# Shaping a nanobody against avian S100A13

The site on avian S100 calcium binding protein A13 poses a problem of mixed chemistry. Its largely helical surface sets leucines and a proline among acidic and polar side chains, so a binder must cover nonpolar carbon without depriving the neighbouring groups of hydrogen bonds. All structures and binding outcomes here are computed from models of the complex, not measured.

Target sequence: MAAAELTELELAIEKLVTTFLSHAGQEGRKGTLTASEFRDLVQLQLPNLMKDVPSLEEKMQELDVNKDEELKFSEYWRLMGELAKAIRREKAGKK

Starting nanobody: DVQLQASGGGSVQAGGSLRLSCVASQNISIFPLMGWYRQVPGSQRERVALIHKEYTVYAGSVEGRFTISRDNAKNSIYLQMNNLKPEDSAVYYCRATKYDSYWGQGTQVTVSS

Predicted structure:
Amino acid sequence: MAAAELTELELAIEKLVTTFLSHAGQEGRKGTLTASEFRDLVQLQLPNLMKDVPSLEEKMQELDVNKDEELKFSEYWRLMGELAKAIRREKAGKK
Amino acid sequence: DVQLQASGGGSVQAGGSLRLSCVASQNISIFPLMGWYRQVPGSQRERVALIHKEYTVYAGSVEGRFTISRDNAKNSIYLQMNNLKPEDSAVYYCRATKYDSYWGQGTQVTVSS
Repeated sequence: MAAAELTELELAIEKLVTTFLSHAGQEGRKGTLTASEFRDLVQLQLPNLMKDVPSLEEKMQELDVNKDEELKFSEYWRLMGELAKAIRREKAGKK
Repeated sequence: DVQLQASGGGSVQAGGSLRLSCVASQNISIFPLMGWYRQVPGSQRERVALIHKEYTVYAGSVEGRFTISRDNAKNSIYLQMNNLKPEDSAVYYCRATKYDSYWGQGTQVTVSS
């Protein structure tokens, strides 16, 4: 029995989720990113989109709403939204 | 289902080198993230090195001494460990991940003074 194949957009969403899962929970609590895990994720997965962020530590503090020094999925998703908005602005400003 | 087989561990004096290998049972090109972790008894596993495409990260304690590499044609990743120190003694585990993490059985590295 063949399962339904995911569309390209569905695969993109899946990649966003699996990227989080591949980094989260290796050191700290399951399902969250420690500061070290967040830094690894940015350096390995977002080197081009976040190359101009001067302090990942400050960025993490900005995203960490409940101030427990780990990022949960909702906080990671907010960063994805920020990056998506930046990409949209970049593409709208180019010919 | 993926199986990873780590090898290349052994005993070496401080200052020496070892090269670890991890061979996968499936085409590793499907794993966006692979890497090496290590564990000493009584501690949690710690990340040693990770690789995604051409990007790499290292633990601060090994940066400049260890090099991770990936060869998709051989379904393998490697860890070149130079200038080894007694603090590097541990069981080393390779990892491959997409949705779930797959771990090798580990290979012992022992560095004597």

Numbering is sequential along each chain and follows no antibody scheme. Initially, the binder's Leu50, His52, Tyr55 and Val57, all in CDR2, surround the target's Leu44, while framework Arg47 forms a salt bridge with the target's Asp40. Leu33 in CDR1 and Arg95 and Thr97 in CDR3 meet the target's Ser22, and the binder's Tyr99 reaches the target's Glu14 and Thr18.

## 1. Y55V + K98N + Y99D

Prediction places Y55V + K98N + Y99D below the starting design. The binder's Tyr55 had covered the target's Leu44 and Pro47, Tyr99 had hydrogen-bonded to its Glu14, and Lys98 had grazed its Thr18. No reliable pose emerges. Losing two rings and bringing an aspartate near Glu14 could both contribute.

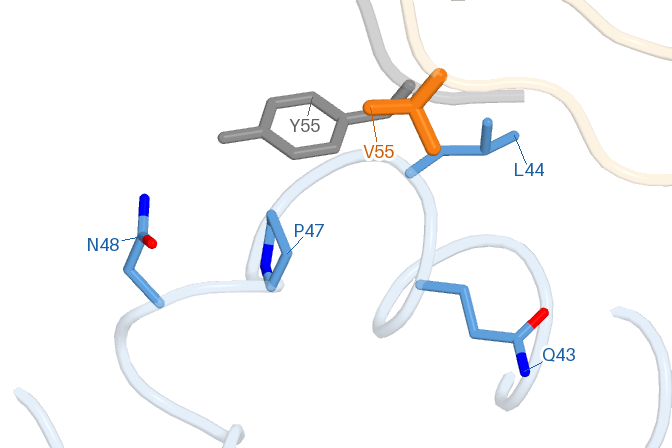
Y55V near the target's Gln43, Leu44, Pro47 and Asn48, with the old side chain gray, the new one orange and target residues blue. Throughout, dashed lines are the polar contacts of just the one model drawn; only those that persist from model to model count as bonds in the text.

## 2. R95L

R95L produces predicted binding about equal to that of the starting design, which is kept. Arginine had hydrogen-bonded to the target's Ser22 backbone and rested against its Gln26, which leucine only brushes. A new hydrogen bond from the binder's Ser101 to Gln26 may compensate.

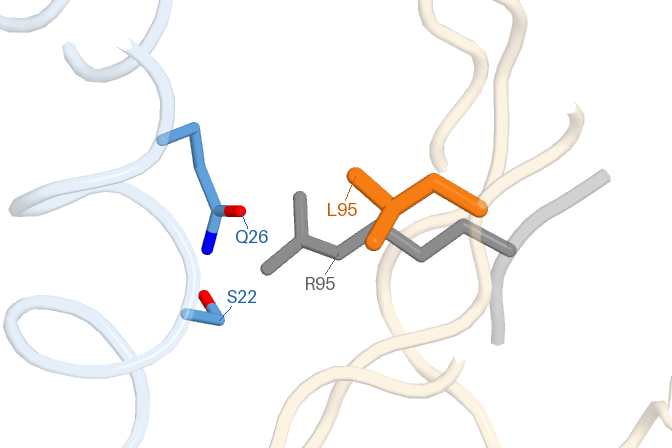
R95L beside the target's Ser22 and Gln26.

## 3. K53D + V57L + K98G

K53D + V57L + K98G greatly hurts predicted binding and leaves the pose uncertain. Of these binder residues, only Val57 had substantial contacts, with the target's Asp40, Gln43 and Leu44. Leucine branches farther from the backbone and may fit poorly, although its effect cannot be separated from the loss of two lysines.

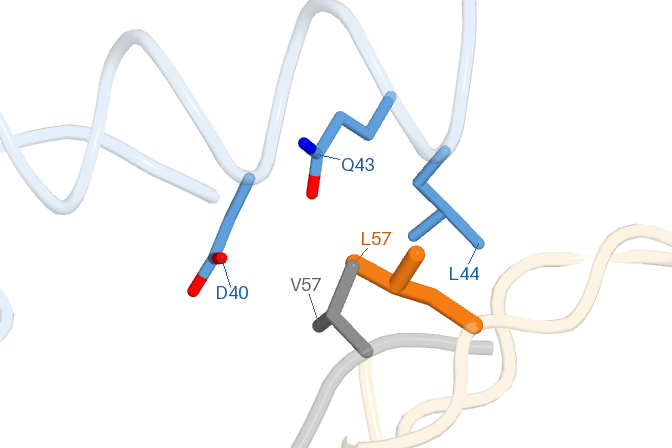
V57L with the target's Asp40, Gln43 and Leu44.

## 4. T97D

T97D falls far below the starting design in the calculation. Threonine had sat against the target's Ser22, whereas the aspartate variant finds no dependable pose. A carboxylate here would probably shed water without gaining a positive partner.

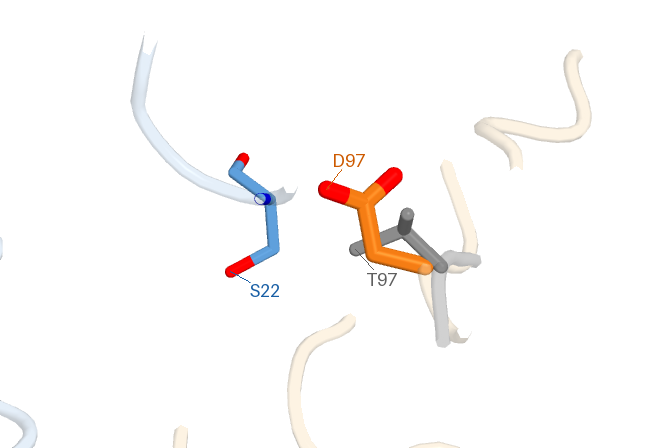
T97D, overlaid on the earlier design's pose, beside the target's Ser22.

## 5. L33S + R95Q + S101Q

With L33S + R95Q + S101Q, binding is expected to be much looser, and the complex cannot be modelled convincingly. The binder's Leu33 had covered the target's Ser22 and His23, while Arg95 and, marginally, Ser101 met its Gln26. Serine offers little of leucine's nonpolar surface, a plausible but unisolated cause.

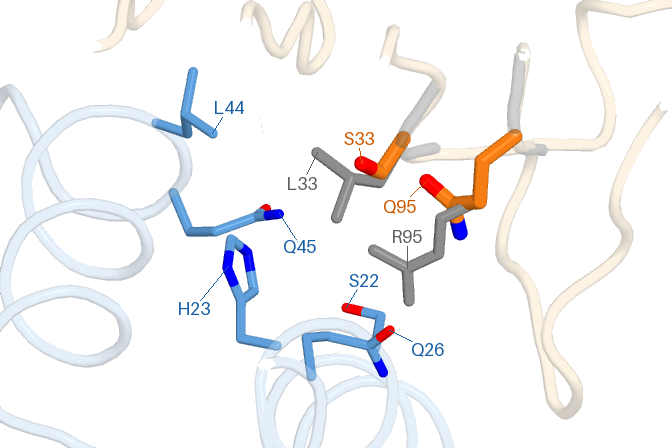
L33S and R95Q, overlaid on the earlier pose, near the target's Ser22, His23, Gln26, Leu44 and Gln45.

## 6. H52S + Y55R + K98G

H52S + Y55R + K98G neither helps nor hurts predicted binding appreciably, so the starting design stands. The binder's Ser52 exchanges histidine's hydrogen bond to the target's Gln45 for one to the Leu44 backbone. Arg55 preserves tyrosine's packing, presumably through its long aliphatic stem, and Gly98 remains peripheral. The binder's Pro32 and Tyr37 gain hydrogen bonds to the target's Gln45 and Gln26, respectively, while Arg95 loses its bond to Ser22.

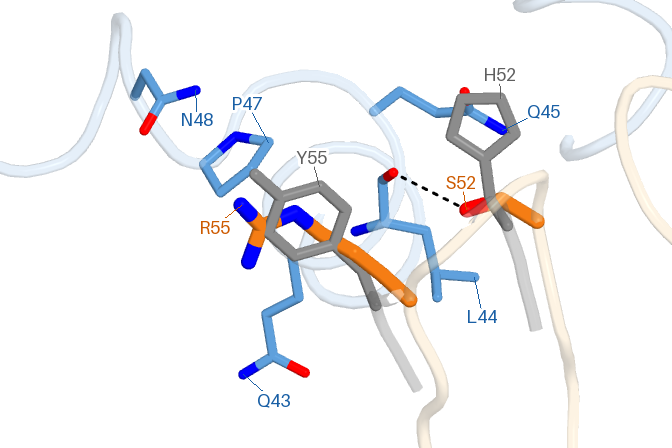
Y55R and H52S with the target's Gln43, Leu44, Gln45, Pro47 and Asn48.

## 7. P32V

Modelling ranks P32V above the starting design, making it the best design so far. This CDR1 proline had no persistent contact in the starting complex, whereas valine's backbone hydrogen-bonds to the target's Gln45. Removing the proline ring may let the loop settle more comfortably.

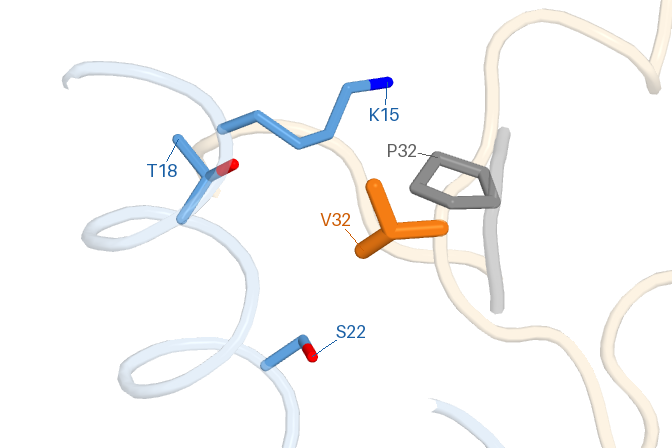
P32V near the target's Lys15, Thr18 and Ser22.

## 8. I30S + E54D + D100E

Compared with the P32V design, I30S + E54D + D100E gives tighter predicted binding and is carried forward. None of these positions, one in each CDR, steadily touches the target before or after. The binder's Val32 gains packing against the target's Thr19, but the contacts offer no direct explanation.

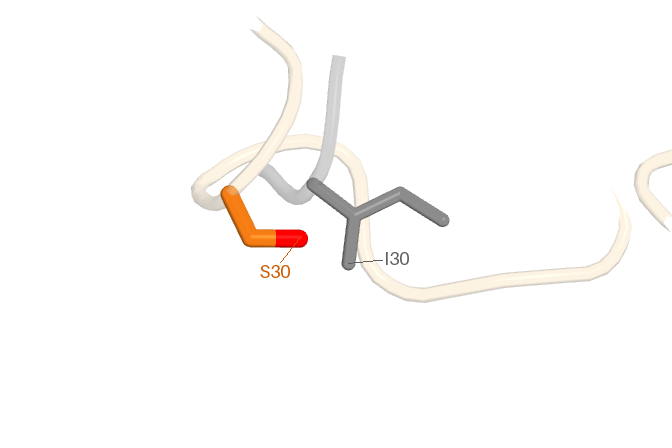
I30S, with no target residue close enough to be drawn.

## 9. V32H + M34L + Y55R

V32H + M34L + Y55R hurts computed binding and is discarded. The binder's His32 hydrogen-bonds to the target's Gln45 but lacks valine's packing on Thr19. Position 34 stays out of contact, and Arg55 again covers the target's Leu44 and Pro47. Suspicion falls on position 32, without proof.

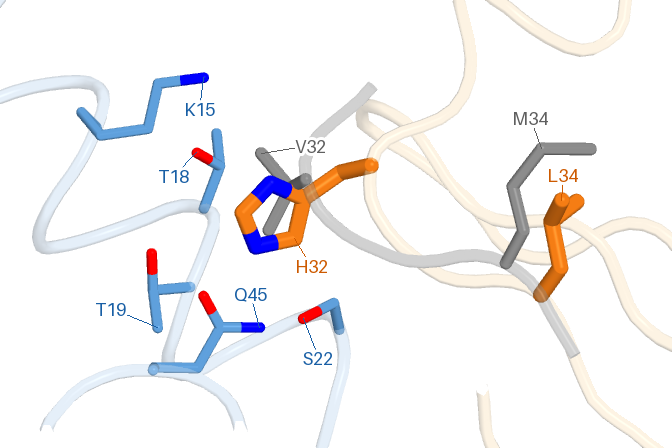
V32H and M34L near the target's Lys15, Thr18, Thr19, Ser22 and Gln45.

## 10. V32A

The model puts V32A below the best design so far. Alanine retains the backbone bond to the target's Gln45 but no longer reaches Thr19. Hydrogen bonds from the binder's His52 and Tyr99 to the target's Gln45 and Glu14 do not make up the difference, suggesting that valine's branched side chain itself matters.

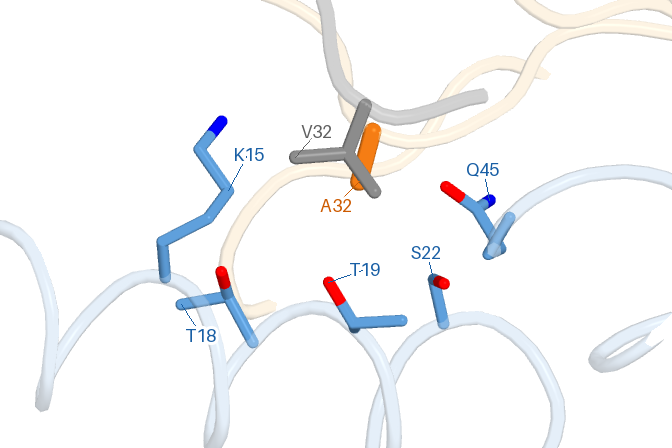
V32A among the target's Lys15, Thr18, Thr19, Ser22 and Gln45.

## 11. L33A + Y55F + R95Y

L33A + Y55F + R95Y yields far looser predicted binding, with no trustworthy pose. Phenylalanine retains the ring that met the target's Leu44 and Pro47, but the other mutations replace two partners of its Ser22. As in round 5, shortening the binder's Leu33 while changing Arg95 may undermine this patch.

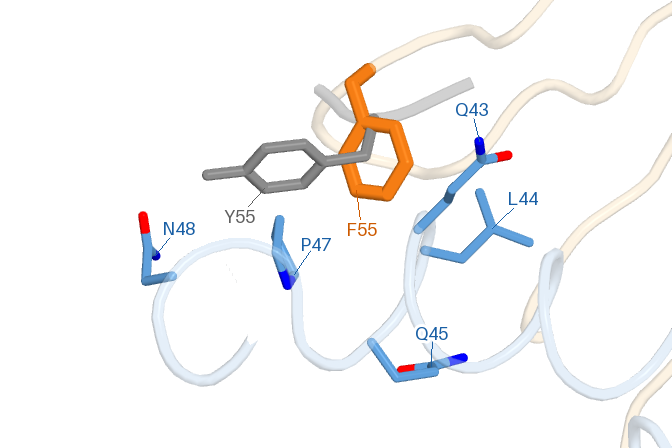
Y55F with the target's Gln43, Leu44, Gln45, Pro47 and Asn48.

## 12. T56G + T97Y + K98D

T56G + T97Y + K98D leaves predicted binding about unchanged and is not retained. The binder's Tyr97 extends threonine's contact with the target's Ser22 to Thr18 and Leu21, while positions 56 and 98 remain marginal. Room for a ring suggests that aspartate's difficulty in round 4 was charge rather than size.

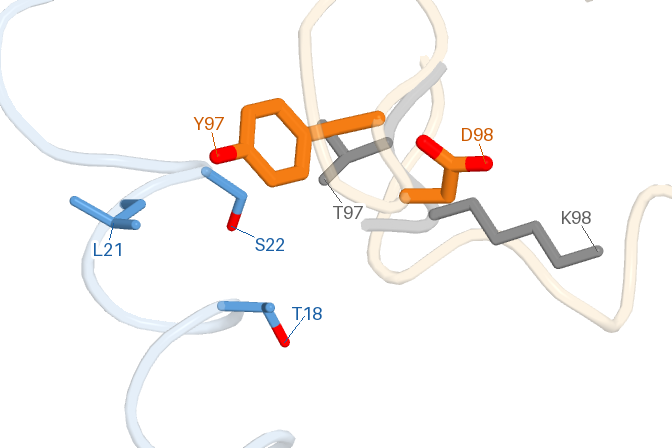
T97Y and K98D beside the target's Thr18, Leu21 and Ser22.

## 13. L50Q

L50Q is computed to lie far below the best design so far and has no credible pose. Leucine had packed against the target's Asp40 and Leu44. Glutamine is comparable in size, but probably puts a polar amide where closely fitting hydrocarbon is needed.

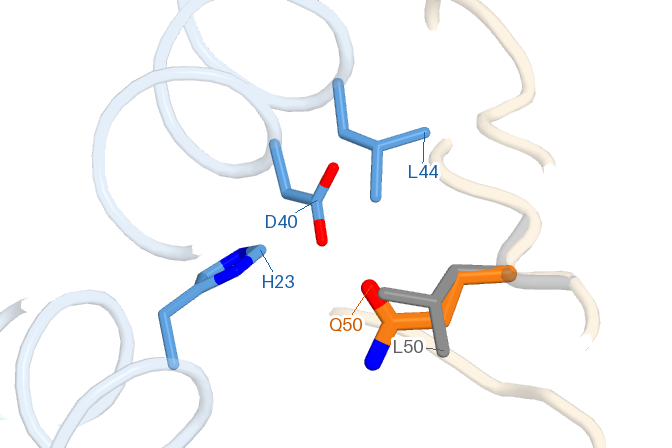
L50Q, overlaid on the earlier pose, with the target's His23, Asp40 and Leu44.

## 14. Y55W + T56Y + R95L

Under Y55W + T56Y + R95L, predicted binding becomes much weaker. The binder's Trp55 still covers the target's Leu44 and Pro47, and Tyr56 only skims Leu44. Leu95 loses arginine's contacts, and the binder's Val32 shifts from the target's Thr19 to Ser22. Since R95L was tolerated in round 2, the added bulk or the changed background may be responsible.

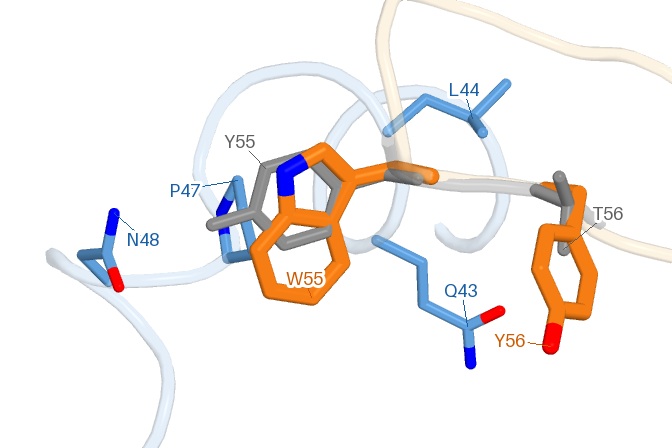
Y55W and T56Y near the target's Gln43, Leu44, Pro47 and Asn48.

## 15. V57H

V57H severely hurts modelled binding. Histidine keeps valine's packing on the target's Gln43 and Leu44 and adds hydrogen bonds to Asp40 and Gln43. The contacts alone do not explain the loss; perhaps those bonds fail to repay the cost of removing water from the imidazole.

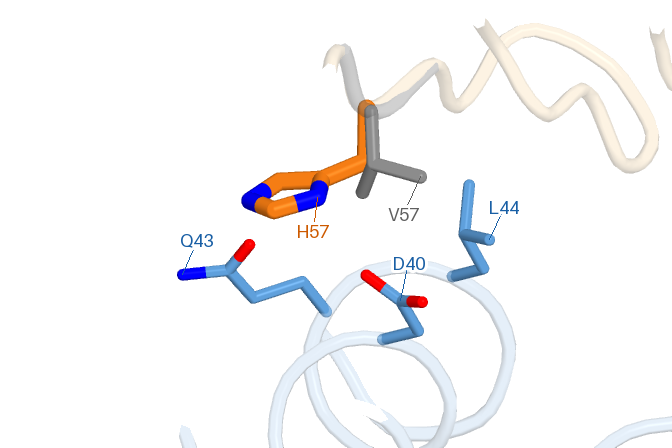
V57H against the target's Asp40, Gln43 and Leu44.

## 16. L50I + T97I + K98D

Prediction sets L50I + T97I + K98D far below the best design so far, with the pose unresolved. Isoleucines replace the binder residues that met the target's Asp40 and Leu44 (position 50) and Ser22 (position 97). K98D was tolerated in round 12, so their shape is the likelier problem, though neither is tested alone.

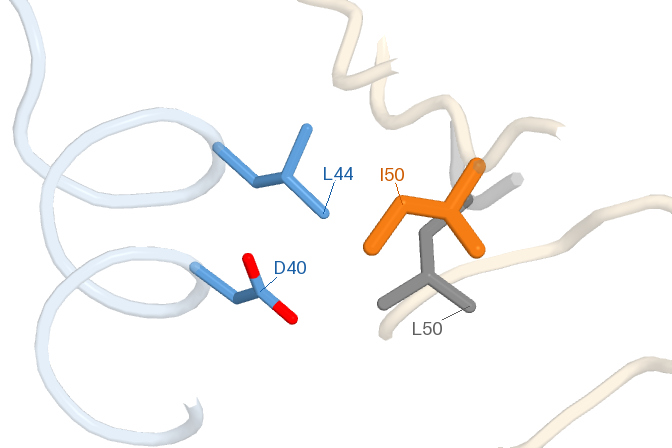
L50I beside the target's Asp40 and Leu44.

## 17. H52S + V57I + T97A

H52S + V57I + T97A produces tighter predicted binding than the best design so far and is adopted. The binder's Ile57 keeps valine's three partners, perhaps filling the space better with its extra carbon. Ser52 retains the target's Leu44 but releases Gln45, and Ala97 still meets its Ser22. The binder's Val32 trades Thr19 and Gln45 for the target's Thr18 and Ser22, while Leu33 gains the Leu44 contact that Tyr55 loses. No single mutation can claim the improvement.

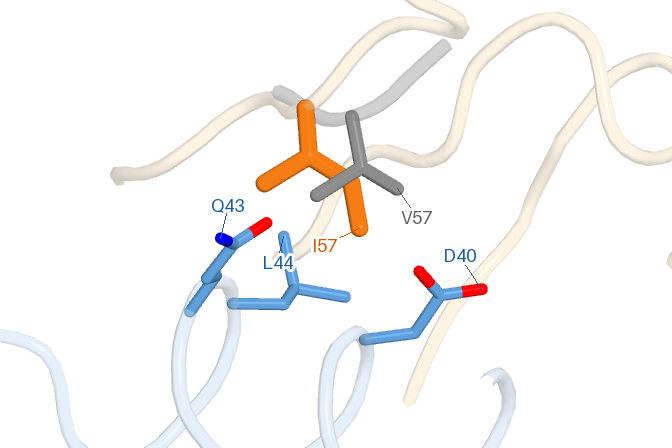
V57I with the target's Asp40, Gln43 and Leu44.

## What the target asks of a binder

The best design overall carries I30S + P32V + H52S + E54D + V57I + T97A + D100E. It is predicted to bind far better than the start, with moderate confidence in the modelled interface.

Final sequence: DVQLQASGGGSVQAGGSLRLSCVASQNISSFVLMGWYRQVPGSQRERVALISKDYTIYAGSVEGRFTISRDNAKNSIYLQMNNLKPEDSAVYYCRAAKYESYWGQGTQVTVSS

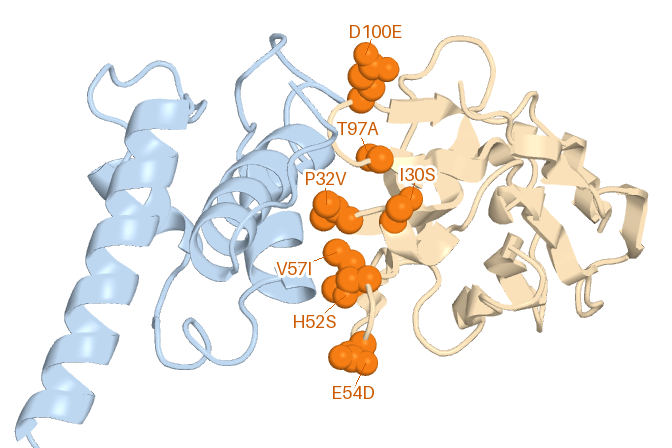
The final complex, with the target pale blue, the binder pale orange and side chains that differ from the start as orange spheres.

The predictions favor closely fitted aliphatic side chains around the target's Leu44 and Ser22: leucine at binder positions 33 and 50, valine at 32, and isoleucine or valine at 57. Small neutral residues suit 52 and 97, although the evidence comes from combined mutations.

Polar contacts border this core. The binder's Arg47 pairs with the target's Asp40, Tyr55 covers its Pro47 and bonds to Asn48, Arg95 and Ser101 engage its Gln26, and Tyr99 bonds to its Glu14. Arg47 is never varied, and Arg95 is replaceable in the starting design.

The clearest changes to avoid are glutamine at binder position 50, histidine at 57, aspartate at 97 and alanine at 32, with shortening of Leu33 also suspect. In these models, additional hydrogen bonds are no dependable substitute for nonpolar fit.